Biochemist: The target is peptide deformylase from Alphaproteobacteria, and the binder is a 65-residue miniprotein.
Target sequence: MSVLDLIFAPADILSKTANKVQNIDKTTKKFVNDMFDTMYENNGVGLAAPQVNKSLQILVMDCSPKNEKANPKVLINPKIKSFSQEEKIYEEGCLSFPGHYLEVLRPSEVKINYLDLNGKENEELFKGFESVCVQHEIDHLSGTLFVEYVSRLKRQIILKKMQKFKRFKVNKK
Starting binder sequence: MSRLSRFSKEERRRIIELLKENDYTEDQVGEAYEAVKEILPEEDREYFSFFEFENFFIAQVLLEQ

The two are predicted to dock like this:
Amino acid sequence: MSVLDLIFAPADILSKTANKVQNIDKTTKKFVNDMFDTMYENNGVGLAAPQVNKSLQILVMDCSPKNEKANPKVLINPKIKSFSQEEKIYEEGCLSFPGHYLEVLRPSEVKINYLDLNGKENEELFKGFESVCVQHEIDHLSGTLFVEYVSRLKRQIILKKMQKFKRFKVNKK
Amino acid sequence: MSRLSRFSKEERRRIIELLKENDYTEDQVGEAYEAVKEILPEEDREYFSFFEFENFFIAQVLLEQ
Repeated sequence: MSVLDLIFAPADILSKTANKVQNIDKTTKKFVNDMFDTMYENNGVGLAAPQVNKSLQILVMDCSPKNEKANPKVLINPKIKSFSQEEKIYEEGCLSFPGHYLEVLRPSEVKINYLDLNGKENEELFKGFESVCVQHEIDHLSGTLFVEYVSRLKRQIILKKMQKFKRFKVNKK
Repeated sequence: MSRLSRFSKEERRRIIELLKENDYTEDQVGEAYEAVKEILPEEDREYFSFFEFENFFIAQVLLEQ
């Protein structure tokens, strides 16, 4: 088990477009395992590589309900192919923004093309909570943070609070 | 994405109220964690991560004076 350090907002790497993965090798597979360990340890349902200081188009997720079998998924170089017309509001939290919860309007279903750990291309339709989760994580890969869905004033307040949080975490260490 | 986003706004507000009413300090984060677990439904207690709780406590209680 290797739990990586989380990157908390604001941070430049969270606002940049991540690089495509060119080669899927043993280093990639180890990193994906470390991402899962980090996600689970922090009670997450999704995690994107920039959140652990790697500017790569890799996300991991497990939206399985509590007390049910784990359903881990890894998406490499994901690309949204289509969105449903139906949209729904979900309240989202982000591991890079502890304690901040925002209502975000998103398509209720999305079709995504991606590579698995064997480099095989897959196309998958995500529905319900998984649709929210995968879209949240894909946004991270394009440098889009969920605070961008609220007013500029509210976003600025949240980011100032996060700067205070980051200073607190540094001083406590 | 965080699992704490799955608690209702009202449930999170009640957690914050409990923590503030008891005046927990930074050194009491363990005690605060156990107190919050006691008010959760039993099915949620085993999945309530200490590390996510600690960050929540810092962000929503300690720094929101």
Nothing here is measured at the bench: the structures are modelled, and each effect is called from a structure prediction model's interface score. The first variant combines S2R, R6H and N55P. How does it compare with the starting design?

Structural biologist: It is far inferior by the score, so the starting design remains the parent. In the parent, the binder's S2 pairs backbone to backbone with the target's G93, R6 lies against the target's F129, and N55, in the binder's third helix, hydrogen-bonds to the target's K169 and touches P98 and F165. In the variant, the model no longer places any of the three with confidence. Proline tends to disrupt a helix, so N55P may contribute, but the three substitutions can't be separated.

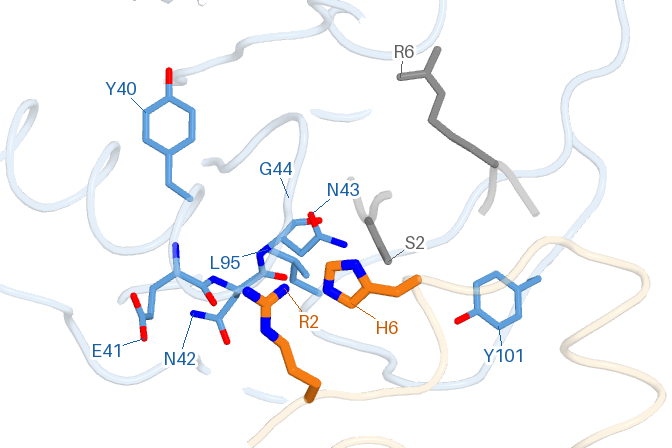
S2R and R6H laid onto the earlier design's pose, with the old side chains gray, the new ones orange and target residues including N43, G44 and Y101 blue. Throughout, dashed lines are the polar contacts of just the one model drawn; the description keeps to bonds found in a majority of the models.

Biochemist: Next come E26D and E52A. E26 forms a salt bridge with the target's K172, and E52 hydrogen-bonds to the target's N43. What happens?

Structural biologist: Computed binding goes up, and both substitutions carry forward. D26 keeps the salt bridge to K172 and the contact with F168, as expected of a side chain with the same charge. A52 gives up the hydrogen bond to N43 and rests against N42 instead. On contacts alone that looks like a loss, so they don't explain the gain.

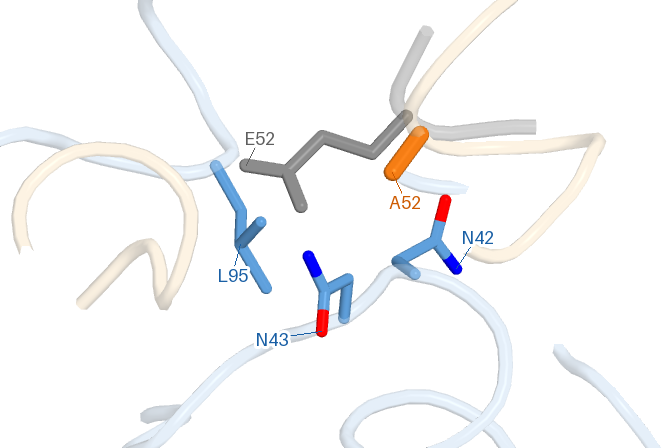
E52A, with the target's N42, N43 and L95.

Biochemist: On that new parent, the next variant has F51A, A52V and Q60K, all in the third helix. F51 touches the target's E41, and Q60 hydrogen-bonds to the backbone of G99. Does the score move?

Structural biologist: Hardly: predicted affinity is about the same, and the parent stays. A51 loses its steady contact with E41, V52 still meets N42, and K60 stays against G99 without the hydrogen bond. The binder's E64 also gains contact with the target's K161, so small losses and gains may offset each other.

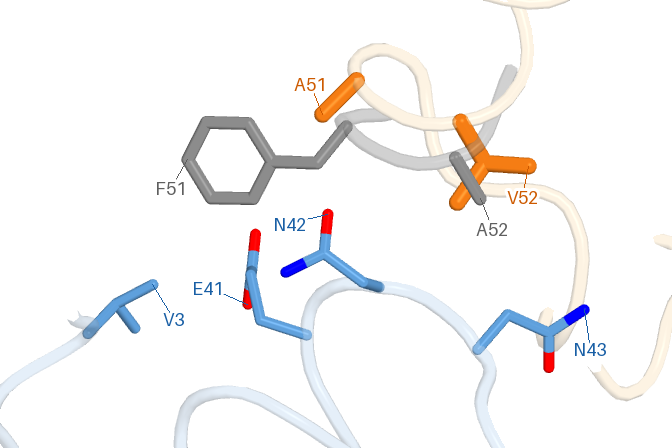
F51A and A52V, with the target's V3, E41, N42 and N43.

Biochemist: Now R3H, L62W and L63D. R3 pairs with N43 through its backbone, while its side chain reaches the backbones of D62 and S64. L62 and L63 face the target's F168, and L63 also meets K164 and F165. How does the variant fare?

Structural biologist: It is expected to be a weaker binder, and none of the three is kept. H3 retains the backbone pairing but loses the side chain's hydrogen bonds to D62 and S64. W62 still covers F168 and adds K164. D63 gains a salt bridge with K161 but leaves F165 and F168, perhaps a poor trade, since a charged group suits aromatic neighbors less well than leucine does.

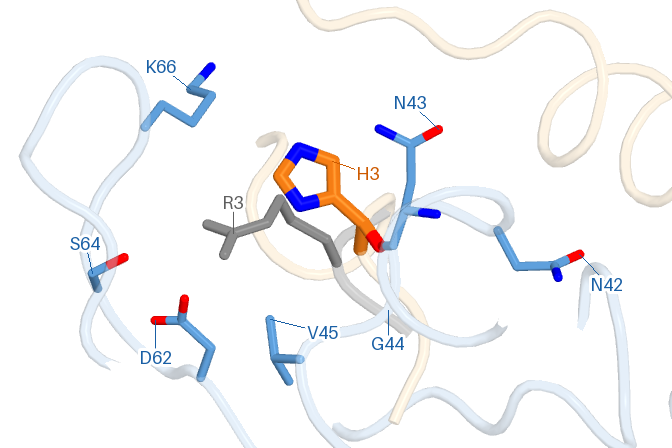
R3H, with target residues including N43, V45, D62 and S64.

Biochemist: The next variant changes S5A, R6F and E17S. S5 sits by the target's E92 and Y101, R6 by F129, and E17 touches nothing on the target. What is the result?

Structural biologist: This variant is superior by the score and becomes the parent. A5 only grazes its surroundings, while F6 keeps F129 and adds V45. A nonpolar side chain plausibly suits those two nonpolar neighbors better than a charged arginine. S17 still makes no contact, and the three effects aren't isolated.

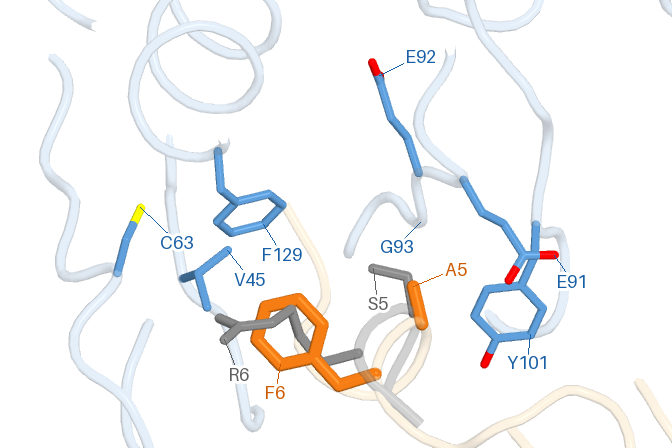
S5A and R6F, with target residues including V45, E92, Y101 and F129.

Biochemist: S2R comes up again, this time with Q60R. Does it do any better on this parent?

Structural biologist: No, predicted affinity drops sharply, and the parent is unchanged. Confidence in the placement of both residues is lost, including S2's backbone pairing with G93 and Q60's hydrogen bond to G99. S2R has now been present in two large losses. A long, charged side chain may not fit where serine sits close to G93, though neither variant tests it alone.

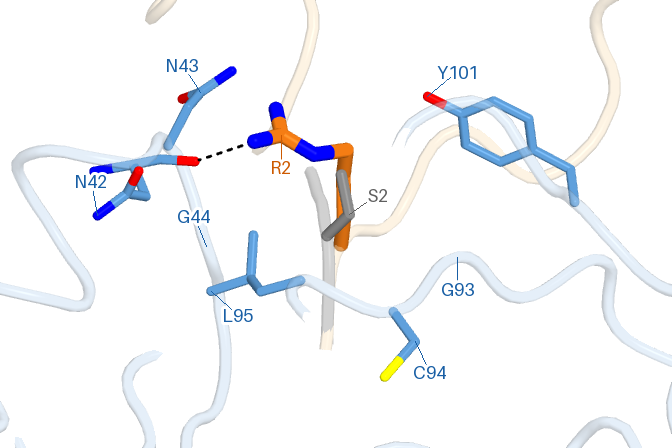
S2R, with target residues including N43, G93, C94 and Y101.

Biochemist: Then R3K, D26N and S49A. S49's side chain hydrogen-bonds to the backbone of the target's E41. What do the predictions say?

Structural biologist: Computed binding goes down by a wide margin, so R3, D26 and S49 all stay. The model gives no trustworthy placement for the replacements. One plausible factor is that asparagine lacks the negative charge that D26 offers K172. Alanine also cannot make S49's side-chain hydrogen bond, and the shares of blame are unknown.

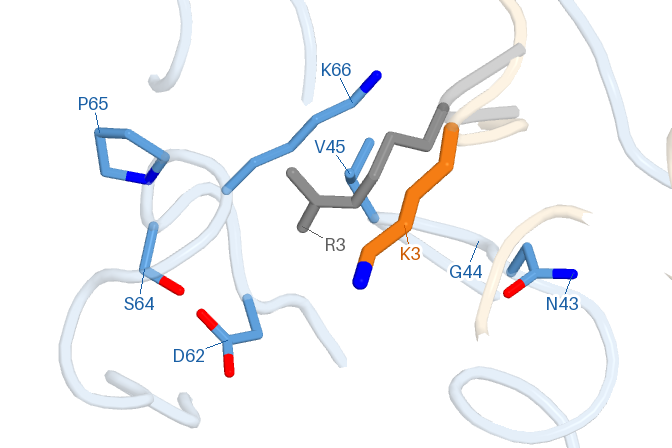
R3K, with target residues including N43, V45, D62 and S64.

Biochemist: What about R12P, Y47H and N55E? R12, in the first helix, forms a salt bridge with the target's E91 and lies against Y101. Y47 sits by K66.

Structural biologist: The variant is expected to be a much weaker binder, and the parent holds. None of the three new side chains has a reliable modelled position. R12P removes the positive charge facing E91 and puts a proline in a helix, which could well hurt, but the other two changes may matter too.

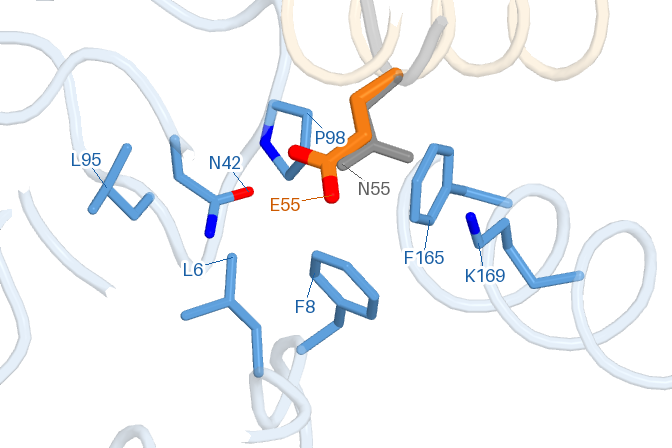
N55E laid onto the earlier design's pose, with target residues including P98, F165 and K169.

Biochemist: The following variant has F6L, I16V and F51A. I16 has no target contact, and F51A was seen earlier in other company. Where does this one land?

Structural biologist: Predicted affinity increases, and all three substitutions join the parent. L6 still covers F129 but lets go of V45, so a nonpolar side chain appears to be what counts there, more than an aromatic ring. A51 keeps touching E41 this time, and S49 gains hydrogen bonds to the target's N43. Which substitution helps most is unresolved.

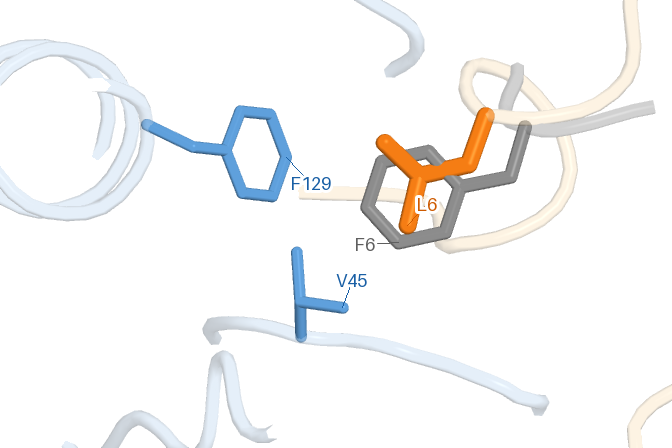
F6L, with the target's V45 and F129.

Biochemist: A single substitution now: A32G, in the second helix, away from the target. Any effect?

Structural biologist: By the score it is level with the parent, which is retained. Neither alanine nor glycine touches the target at this position, which fits the flat result.

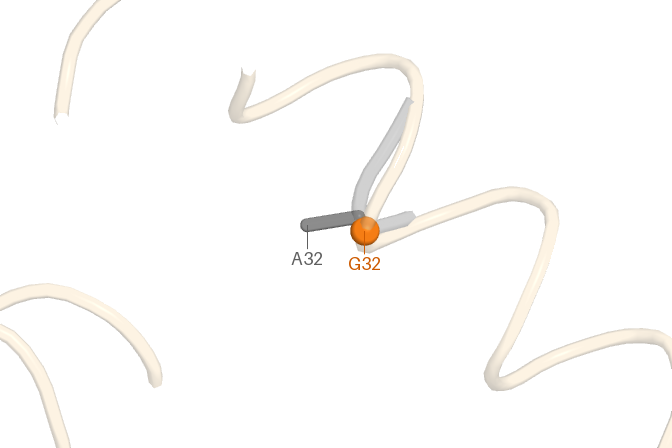
A32G, with no target residue close enough to be drawn.

Biochemist: Another single one, R12Q, puts a neutral side chain opposite E91. What becomes of it?

Structural biologist: It is far inferior by the score, and R12 stays. Q12 still rests against Y101, but the salt bridge with E91 is gone. The binder's K9 shifts to pair with E91 and gives up its own salt bridge with the target's E103. Since nothing else was changed, this is the clearest sign that the predictions rely on a positive charge at position 12.

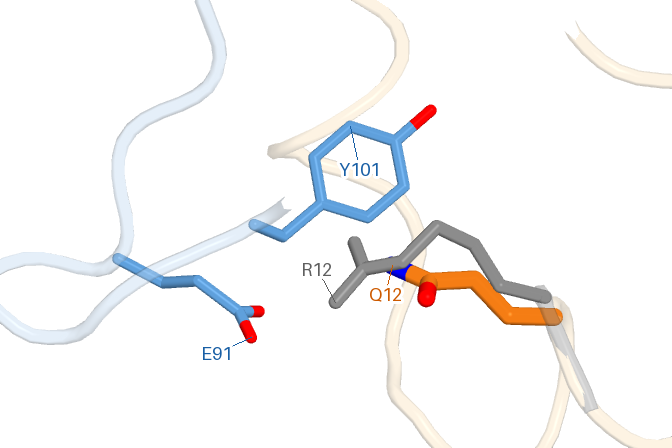
R12Q, with the target's E91 and Y101.

Biochemist: E11L, next door in the same helix, replaces a charged residue that has no target contact. Does that register?

Structural biologist: Yes, computed binding goes up, and L11 is carried forward. The contacts don't explain it, because L11 doesn't touch the target either. An effect within the binder itself is possible but not shown.

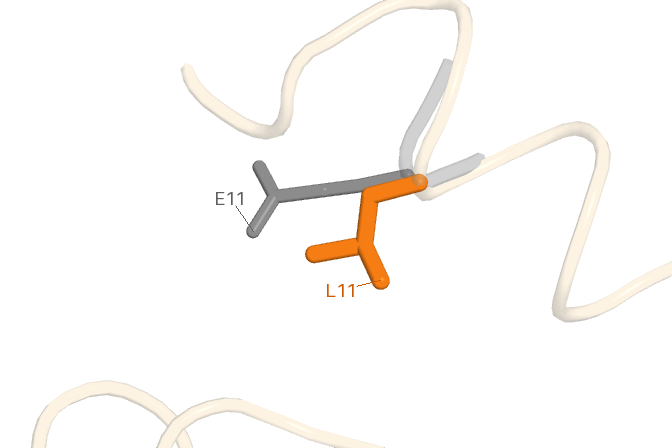
E11L, with no target residue close enough to be drawn.

Biochemist: Now A5G, R12K and A52G together. Lysine keeps the charge at position 12, and the other two trim alanine to glycine. Is that enough?

Structural biologist: The variant is inferior by the score, so the parent stands. K12 does keep both the salt bridge with E91 and the contact with Y101. G5 and G52, however, only graze the target, and Y47 loses its hydrogen bonds to N43 and N67. Glycine has no side chain to offer, which may be part of the loss, but lysine isn't cleared either.

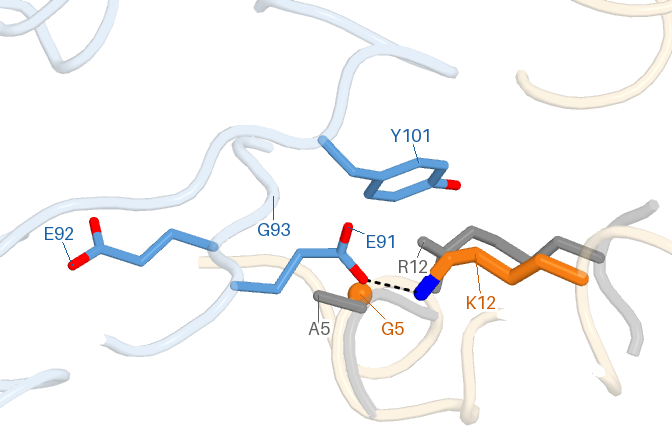
A5G and R12K, with the target's E91, E92, G93 and Y101.

Biochemist: R12F, F48N and A59D come next. F48 only brushes the target's N43, and A59 sits against F165. How do they do?

Structural biologist: Predicted affinity falls steeply, and nothing is adopted. The model cannot settle any of the three residues. R12F again removes the charge facing E91, in line with the R12Q result, while A59D would set a charge beside an aromatic ring. Their separate effects remain unknown.

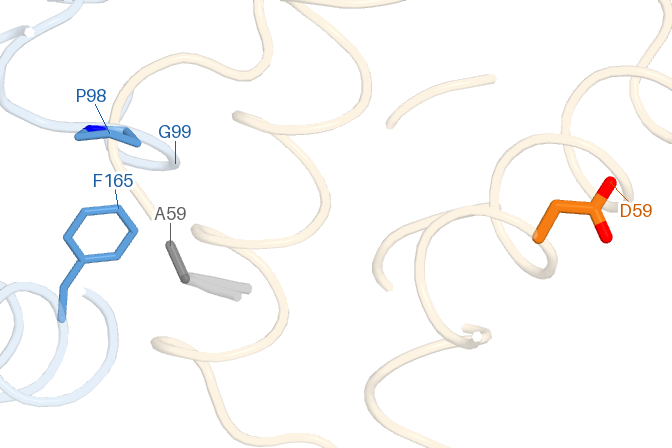
A59D laid onto the earlier design's pose, with the target's P98, G99 and F165.

Biochemist: D23K reverses a charge away from the interface, and A32G returns with it. Is there a change?

Structural biologist: None to speak of, as computed binding matches the parent's, which is kept. Neither position contacts the target before or after, so little effect is unsurprising.

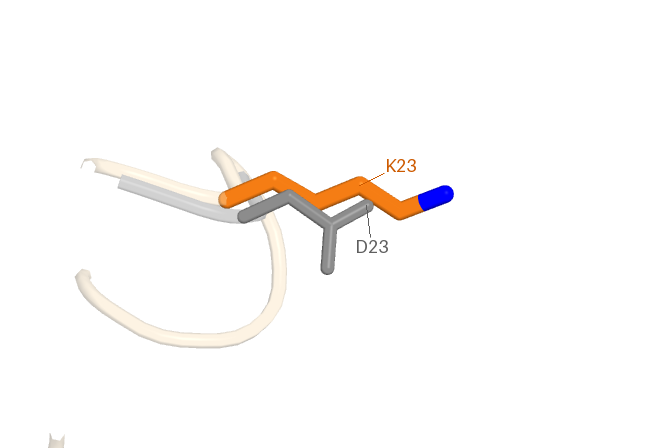
D23K, with no target residue close enough to be drawn.

Biochemist: And E46R with F57L? Neither original residue touches the target.

Structural biologist: It is expected to be a weaker binder, and the parent is not replaced. R46 makes a faint contact with the target's N67, and L57 makes none. The contacts don't account for the loss.

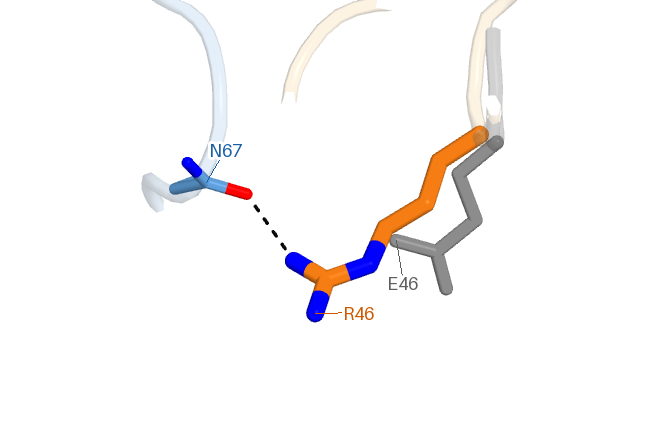
E46R, with the target's N67.

Biochemist: Which design is best overall?

Structural biologist: The E11L variant, which is expected to be a far stronger binder than the starting design. It carries S5A, R6L, E11L, I16V, E17S, E26D, F51A and E52A.
Final binder sequence: MSRLALFSKELRRRIVSLLKENDYTDDQVGEAYEAVKEILPEEDREYFSFAAFENFFIAQVLLEQ

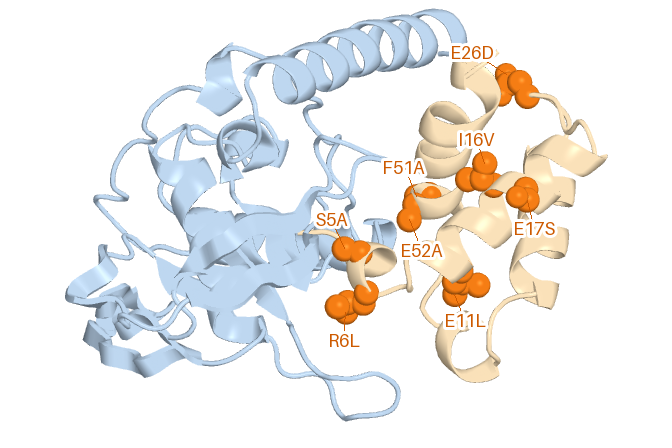
The whole final complex, with the target pale blue, the binder pale orange and the side chains that differ from the start shown as orange spheres.

Biochemist: So what does this target want from a binder?

Structural biologist: The predictions favor three things. First, an N-terminal strand whose backbone pairs with the target: M1 with V45 and G46, S2 with G93, and R3 with N43. Keep position 2 small, since arginine there accompanied two large losses, and keep R3, whose side chain also reaches D62 and S64. Position 6 favors a nonpolar side chain against F129.

Second, charges that match. Position 12 needs a positive charge facing E91. Arginine is the safe choice, and lysine keeps the contact but is unproven. An acid at position 26 suits K172, and either aspartate or glutamate can make that salt bridge.

Third, a helix that covers F165 and F168 with nonpolar side chains, chiefly I58, A59, L62 and L63. N55 and Q60 add hydrogen bonds to K169 and G99. Alanine serves well at positions 51 and 52. Avoid proline within the helices and acids at positions 59 and 63, though those warnings come from combined substitutions. Finally, don't ignore residues away from the target: E11L raises the predicted affinity without touching it, while A32G does nothing.